Substitutions in a nanobody against an archaeal winged helix-turn-helix protein

The nanobody covered a mostly helical surface of the target, an archaeal winged helix-turn-helix protein or one domain of it. This surface mixes charged and polar side chains with phenylalanines and an exposed glycine. All structures and outcomes below came from computation and have not been checked by experiment.

Target sequence: MHDYSDEELKAHMLYKLARKNRWGGKHTELINVRSALPKEQRHHAERLAKELADAGFLTWLKKTGQIHVSLQSGRRQEIVGFVEKYLGKQYW

Starting nanobody: QVQLVESGGGLVRPGGSLRLSCAASGSISDFILVGWYRQAPGKQRELVARITVGGTTDYADSVKGRFTISRDNAKNAVYLQMNSLKPEDTAVYYCNAFEFTRTIKNYWGQGTQVTVSS

Co-folded model of the target and the binder:
């Protein structure tokens, strides 16, 4: 059982969004992203997503009580580098 | 506190080559993205090349096939190999390092002049 740091959790969330091709207007519900986290750490997902949005890595859309997110298209290389730093090289 | 120092600039004839180096006082493996930008007189600073911590590269269209960015984490350095130089490449070249943990931090070198002229 691993207890990931905030940075590692963020990297998992970014990587899942990238694997599912969720850039720009291609939003997905935050619930679909939080499943990328270990079960015991999923309660951090909203706080971490907001931190990523505040840093300019995610779009943030709240409708009907649900949060939707996507990757900021203009930050592709920054997002790739972040994922690589905390998860290692990935097949993109 | 990170300092970036560029070297390798100079005067070269069209078609020639130069290799720029950027030495960092801290560990470049801490940066998610390092790269080179350039600024010619009267123009805005523009991206030349970037490389991620994992080695993924990004180039401006105007330099693709002529310039190669690389990094050497053991030497704490970033390099730009510039081949087939053109007068349009004349500019001050700046090293940049990008960090993000909680906040975005950008570090810039002081620049090195590259002049391509007959």

Numbering runs sequentially along each chain rather than by an antibody scheme. Substitutions were all in the binder, and each mutant was compared with its parent, the best design up to that point.

Mutant 1. Arg50→Gly and Thr56→Ser altered CDR2, where Arg50 lay against target Gln77 and formed a salt bridge with Glu78, and Thr56 hydrogen-bonded to target Glu84. The mutant ranked better and became the parent. Gly50 only grazed Gln77, Ser56 kept the hydrogen bond, and binder Glu99 gained a salt bridge to target Lys85. Removing the bulky arginine may have let the binder settle differently, although neither substitution was tested alone.

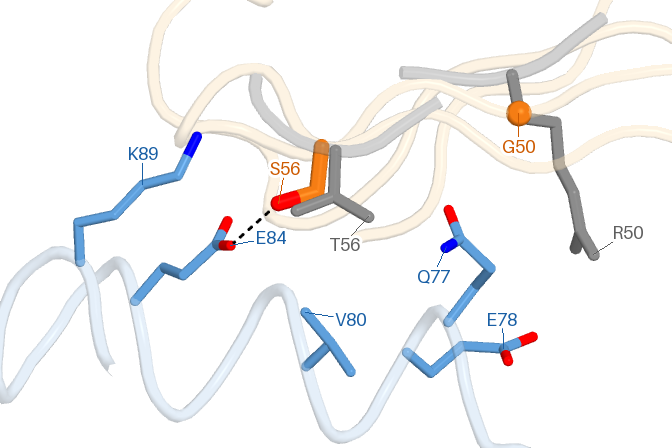
Arg50→Gly and Thr56→Ser near target Gln77, Glu78 and Glu84, with old side chains gray, new ones orange and target residues blue. Here and below, any dashes link polar atoms that lie close in one sampled model; the description keeps to bonds found in a majority of the models.

Mutant 2. Ile32→Val shortened a CDR1 side chain that rested on target Glu78, Gly81, Phe82 and Lys85. Computed binding went down. Valine kept the other contacts but no longer reached Lys85, a plausible cost of losing a methyl group.

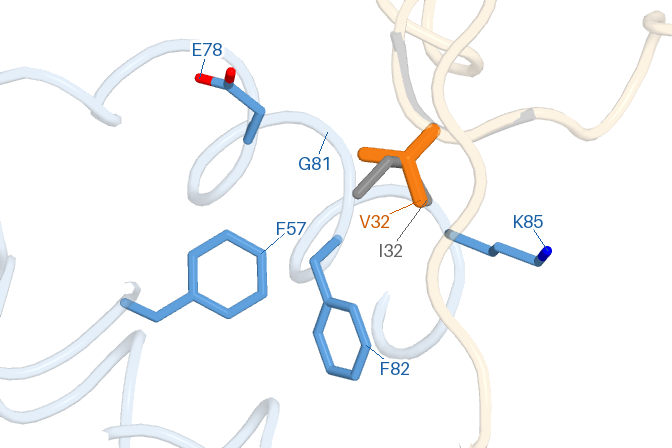
Ile32→Val beside target Glu78, Gly81, Phe82 and Lys85.

Mutant 3. Thr57→Ile and Asp58→Pro replaced CDR2 residues that respectively brushed and packed against target Gln77. The pair was inferior by the score. Ile57 made no stable contact, while Pro58 still met Gln77. Proline may have strained the strand, but the two effects could not be separated.

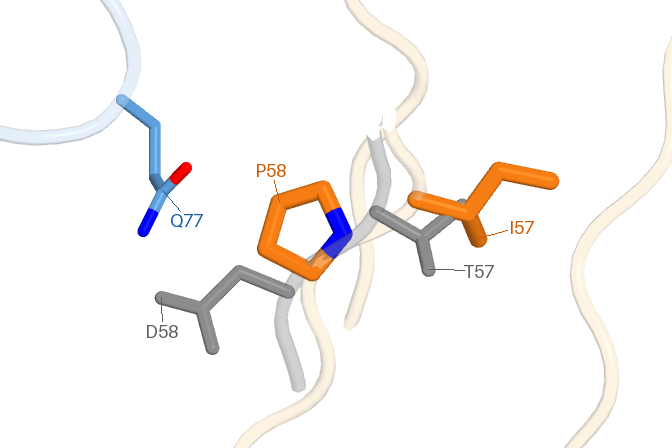
Thr57→Ile and Asp58→Pro near target Gln77.

Mutant 4. Ile51→Thr changed a CDR2 residue in only marginal contact with target Gln77. It ranked far worse, and no reliable binding pose emerged. So faint a contact does not explain this. The position usually faces the nanobody core, where a smaller, polar residue could unsettle CDR2.

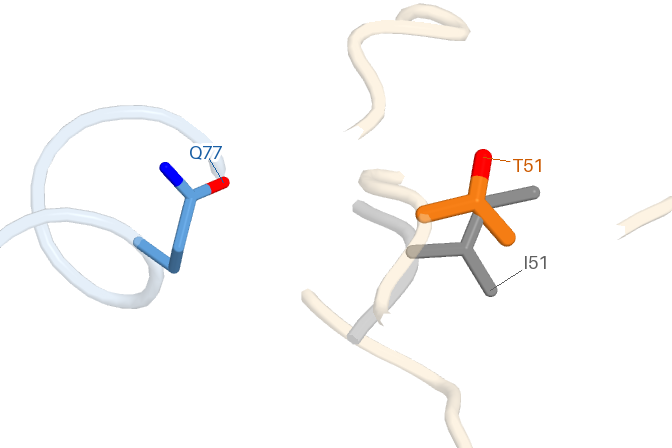
Ile51→Thr near target Gln77.

Mutant 5. Gly54→Pro was made in CDR2, where the glycine backbone hydrogen-bonded to target Glu84 and Lys89. The substitution was expected to enhance affinity greatly and was carried forward. Proline packed against both residues instead. Binder Leu47 gained contact with target Gln77 and Thr52 with Glu84, while Ile32 left Glu78. The ring probably stiffened the loop in a shape suited to the end of the target helix.

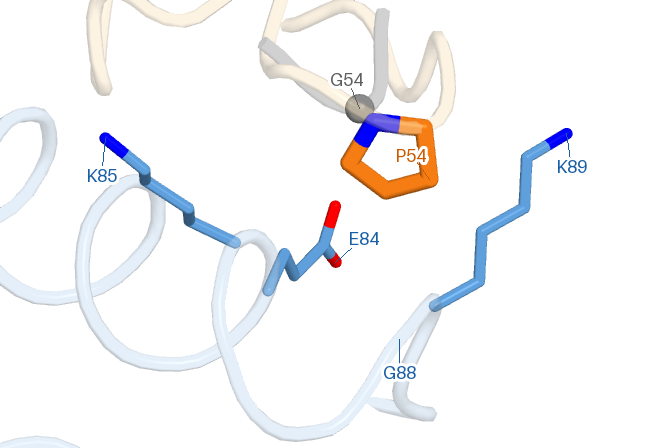
Gly54→Pro beside target Glu84, Lys85, Gly88 and Lys89.

Mutant 6. Glu99→Asp shortened the CDR3 residue that formed the salt bridge with target Lys85. The mutant underperformed badly in silico and could not be placed with confidence. Aspartate retains the charge, so its shorter reach or a change in loop shape may have been responsible.

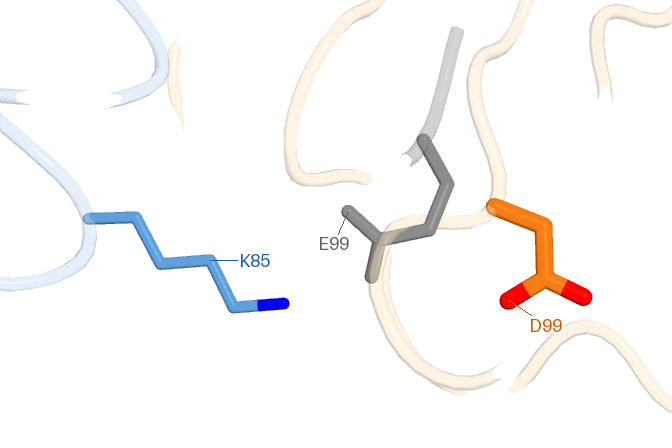
Glu99→Asp, overlaid on the parent's pose, with target Lys85.

Mutant 7. Pro54→Leu removed the ring lying against target Glu84 and Lys89, and Phe100→Arg replaced a CDR3 residue resting on target Ala55, Phe57 and Phe82. Computed binding fell steeply, leaving no dependable pose. Either a loosened CDR2 or a positive charge on that nonpolar patch could account for the result.

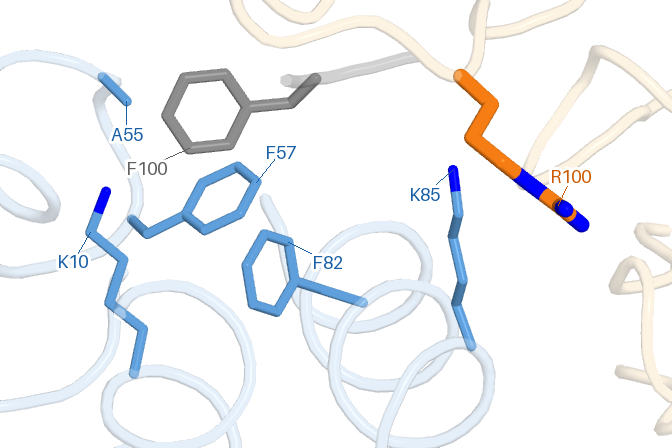
Phe100→Arg, overlaid on the parent's pose, near target Lys10, Ala55, Phe57 and Phe82.

Mutant 8. Pro54→Gln changed only the proline next to target Glu84 and Lys89. It was far inferior by the score. Glutamine nevertheless touched Glu84, Gly88 and Lys89 and hydrogen-bonded to the Glu84 backbone. The contacts thus did not explain the loss, suggesting that proline's value lay in restraining the loop.

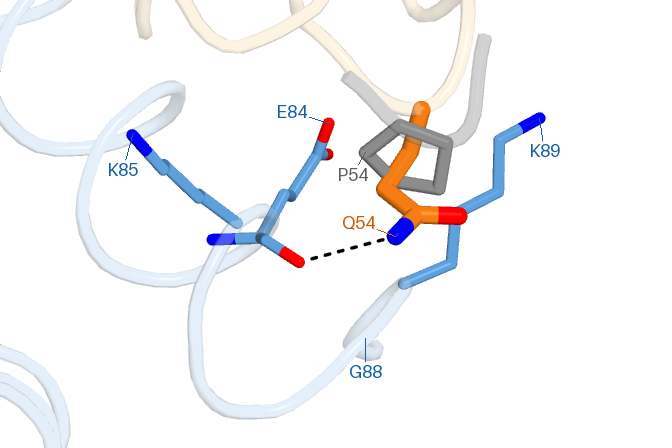
Pro54→Gln beside target Glu84, Gly88 and Lys89.

Mutant 9. Val53→Leu enlarged a CDR2 residue touching target Lys85, while Phe100→His changed the ring on target Ala55, Phe57 and Phe82. The combination ranked far worse, and its pose was uncertain. Leucine may have crowded the loop, or the more polar histidine may have suited the patch poorly.

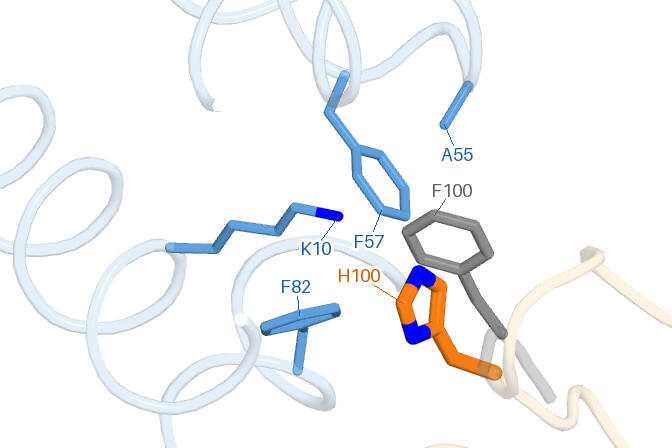
Phe100→His near target Ala55, Phe57 and Phe82.

Mutant 10. Leu33→His in CDR1 and Phe98→Glu in CDR3 replaced residues that both contacted target Glu78, with Leu33 also meeting Gln77 and Phe98 meeting Phe57. A large reduction in affinity was predicted, and no convincing complex formed. Both substitutions removed nonpolar surface, and the new glutamate may also have been repelled by Glu78.

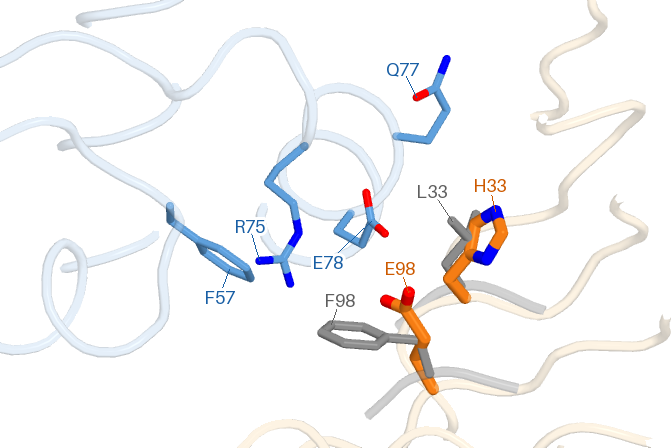
Leu33→His and Phe98→Glu, overlaid on the parent's pose, near target Phe57, Gln77 and Glu78.

Mutant 11. Phe98→Met and Phe100→Leu exchanged the rings covering target Ala55, Phe57, Glu78 and Phe82. Computed binding was essentially unchanged, and the parent was retained. Met98 touched Glu78, and Leu100 touched Phe57 and Phe82. Binder Thr103 reached target Ala55, and Ile104 reached Phe57 and Glu78. This repacking apparently offset the losses, which included the Glu99 salt bridge and contacts from Leu33 and Thr52.

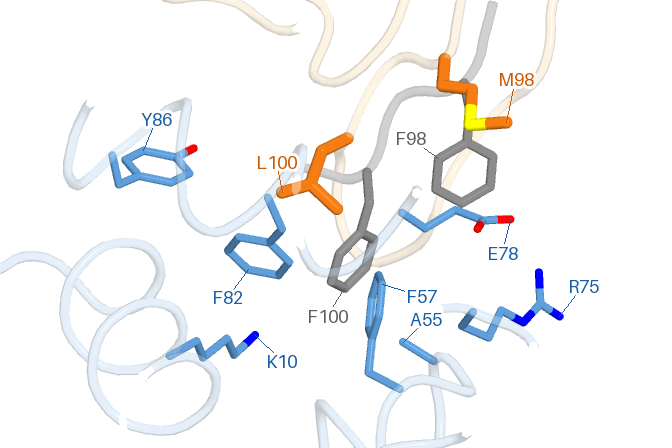
Phe98→Met and Phe100→Leu near target Ala55, Phe57, Glu78 and Phe82.

Mutant 12. Val53→Gln altered the contact with target Lys85, and Ile104→Trp enlarged a CDR3 residue resting on target Ala55. The mutant underperformed by a wide margin in silico. Gln53 stayed on Lys85, while Trp104 lay against target Phe57, Arg75 and Glu78. Binder Phe98 lost Phe57 and Leu33 lost Glu78, so tryptophan may have displaced useful packing, though Gln53 could also have contributed.

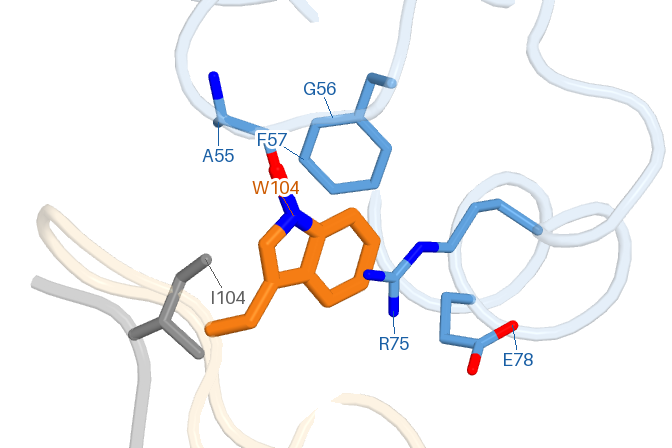
Ile104→Trp near target Ala55, Phe57, Arg75 and Glu78.

Mutant 13. Phe98→Thr removed the ring on target Phe57 and Glu78, and Glu99→Arg reversed the charge facing target Lys85. The mutant ranked worse. Thr98 scarcely reached Glu78, and Arg99 had no lasting contact. Binder Ile104 shifted from Ala55 to Phe57 and Arg75, and Ile32 replaced Leu33 on Glu78. These adjustments probably compensated only in part for the lost packing and charge pairing.

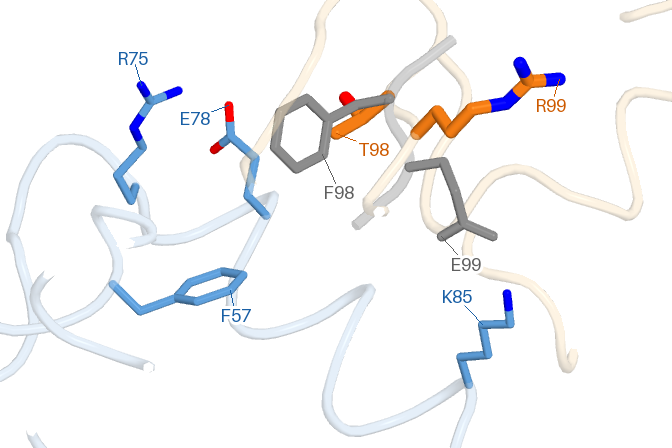
Phe98→Thr and Glu99→Arg near target Phe57, Glu78 and Lys85.

Mutant 14. Asp58→Leu replaced a residue that by then hydrogen-bonded to target Gln77, and Phe100→Tyr added a hydroxyl to the ring on target Ala55, Phe57 and Phe82. Superior by the score, this mutant became the parent. Leu58 packed against target Gln77 and Val80, while Tyr100 kept the ring's contacts and hydrogen-bonded to target Lys10. Either gain could have outweighed the contacts lost between Ile32 and Lys85 and between Leu33 and Glu78.

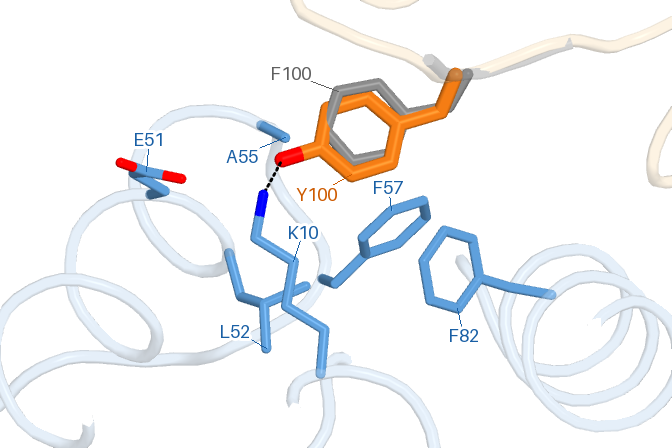
Phe100→Tyr beside target Lys10, Ala55, Phe57 and Phe82.

Mutant 15. Ile32→Val was made in this parent, where isoleucine touched only target Gly81 and Phe82. The ranking hardly moved, and the parent stood. Valine preserved both contacts. Unlike in mutant 2, there was no Lys85 contact to lose, which may explain the difference.

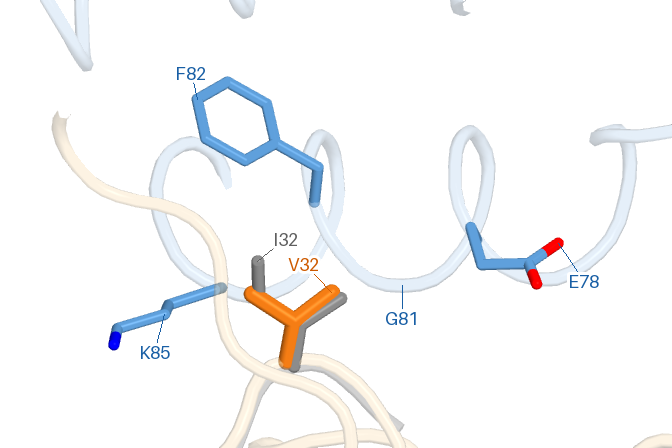
Ile32→Val beside target Gly81 and Phe82.

Mutant 16. Asp30→Glu, at a CDR1 residue whose backbone hydrogen-bonded to target Lys85, accompanied Ile32→Val over target Gly81 and Phe82. Predicted affinity stayed about level, and neither substitution was kept. The contacts persisted, presumably because a backbone bond depends little on side-chain length.

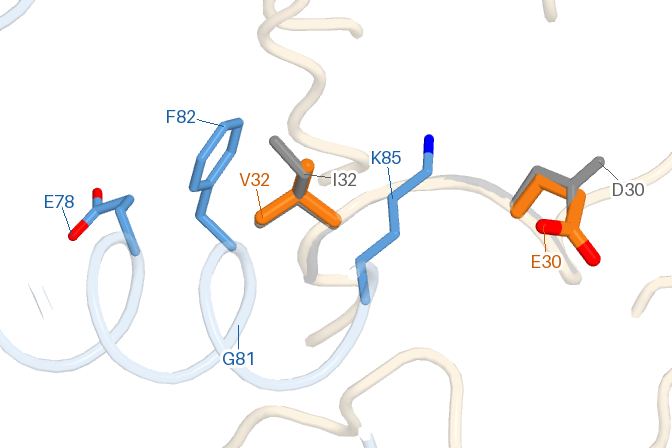
Asp30→Glu and Ile32→Val near target Gly81, Phe82 and Lys85.

Mutant 17. Ile32→Val, over target Gly81 and Phe82, was combined with Leu33→Ala, which trimmed a residue lying on target Gln77. Computed binding went down sharply. Both positions kept their partners, and binder Ile104 gained target Arg75, so the contacts offered little explanation. Because Ile32→Val alone was neutral in this parent, Leu33→Ala was implicated, perhaps by leaving a cavity between the loops.

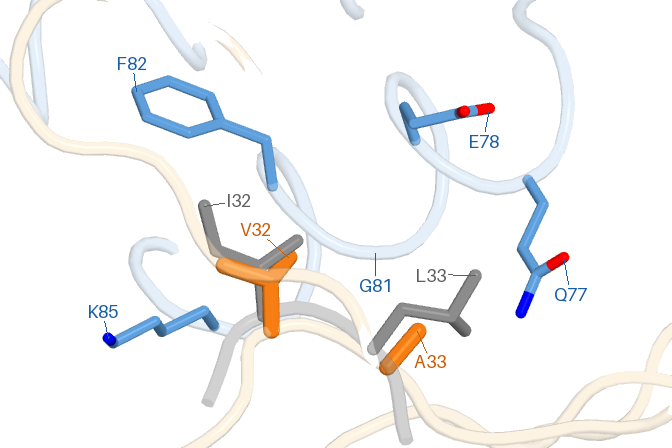
Ile32→Val and Leu33→Ala near target Gln77, Gly81 and Phe82.

The best design overall was mutant 14, which carried Arg50→Gly, Gly54→Pro, Thr56→Ser, Asp58→Leu and Phe100→Tyr. It ranked far better than the starting nanobody and had a confidently predicted interface.

Final sequence: QVQLVESGGGLVRPGGSLRLSCAASGSISDFILVGWYRQAPGKQRELVAGITVPGSTLYADSVKGRFTISRDNAKNAVYLQMNSLKPEDTAVYYCNAFEYTRTIKNYWGQGTQVTVSS

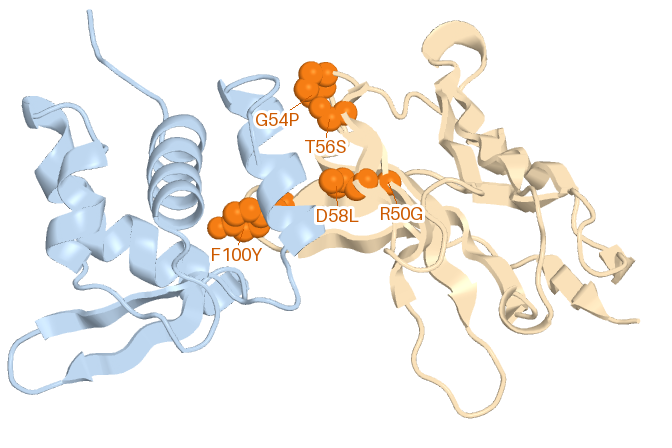
The final complex, with the target pale blue, the binder pale orange and side chains that differ from the start shown as orange spheres.

The predictions favored nonpolar cover along the target helix: binder Leu33, Leu47 and Leu58 on Gln77, with Leu58 extending to Val80, and isoleucine or, in the final context, valine at position 32 over Gly81 and Phe82. The patch of target Ala55, Phe57 and Phe82 was best served by hydrophobic residues at binder positions 98, 100 and 104, with Tyr100 also reaching target Lys10. Near the helix end, the preferred arrangement had binder Thr52 and Ser56 hydrogen-bonding to target Glu84, Val53 and Glu99 meeting Lys85, and a rigid Pro54 against Glu84, Gly88 and Lys89.

The predictions argued against replacing binder Pro54, shortening Glu99, shrinking Leu33 or making Ile51 polar. Less certainly, because these changes came in pairs, they disfavored charged or strongly polar residues at positions 98 and 100, larger ones at 53 and 104, and proline at 58.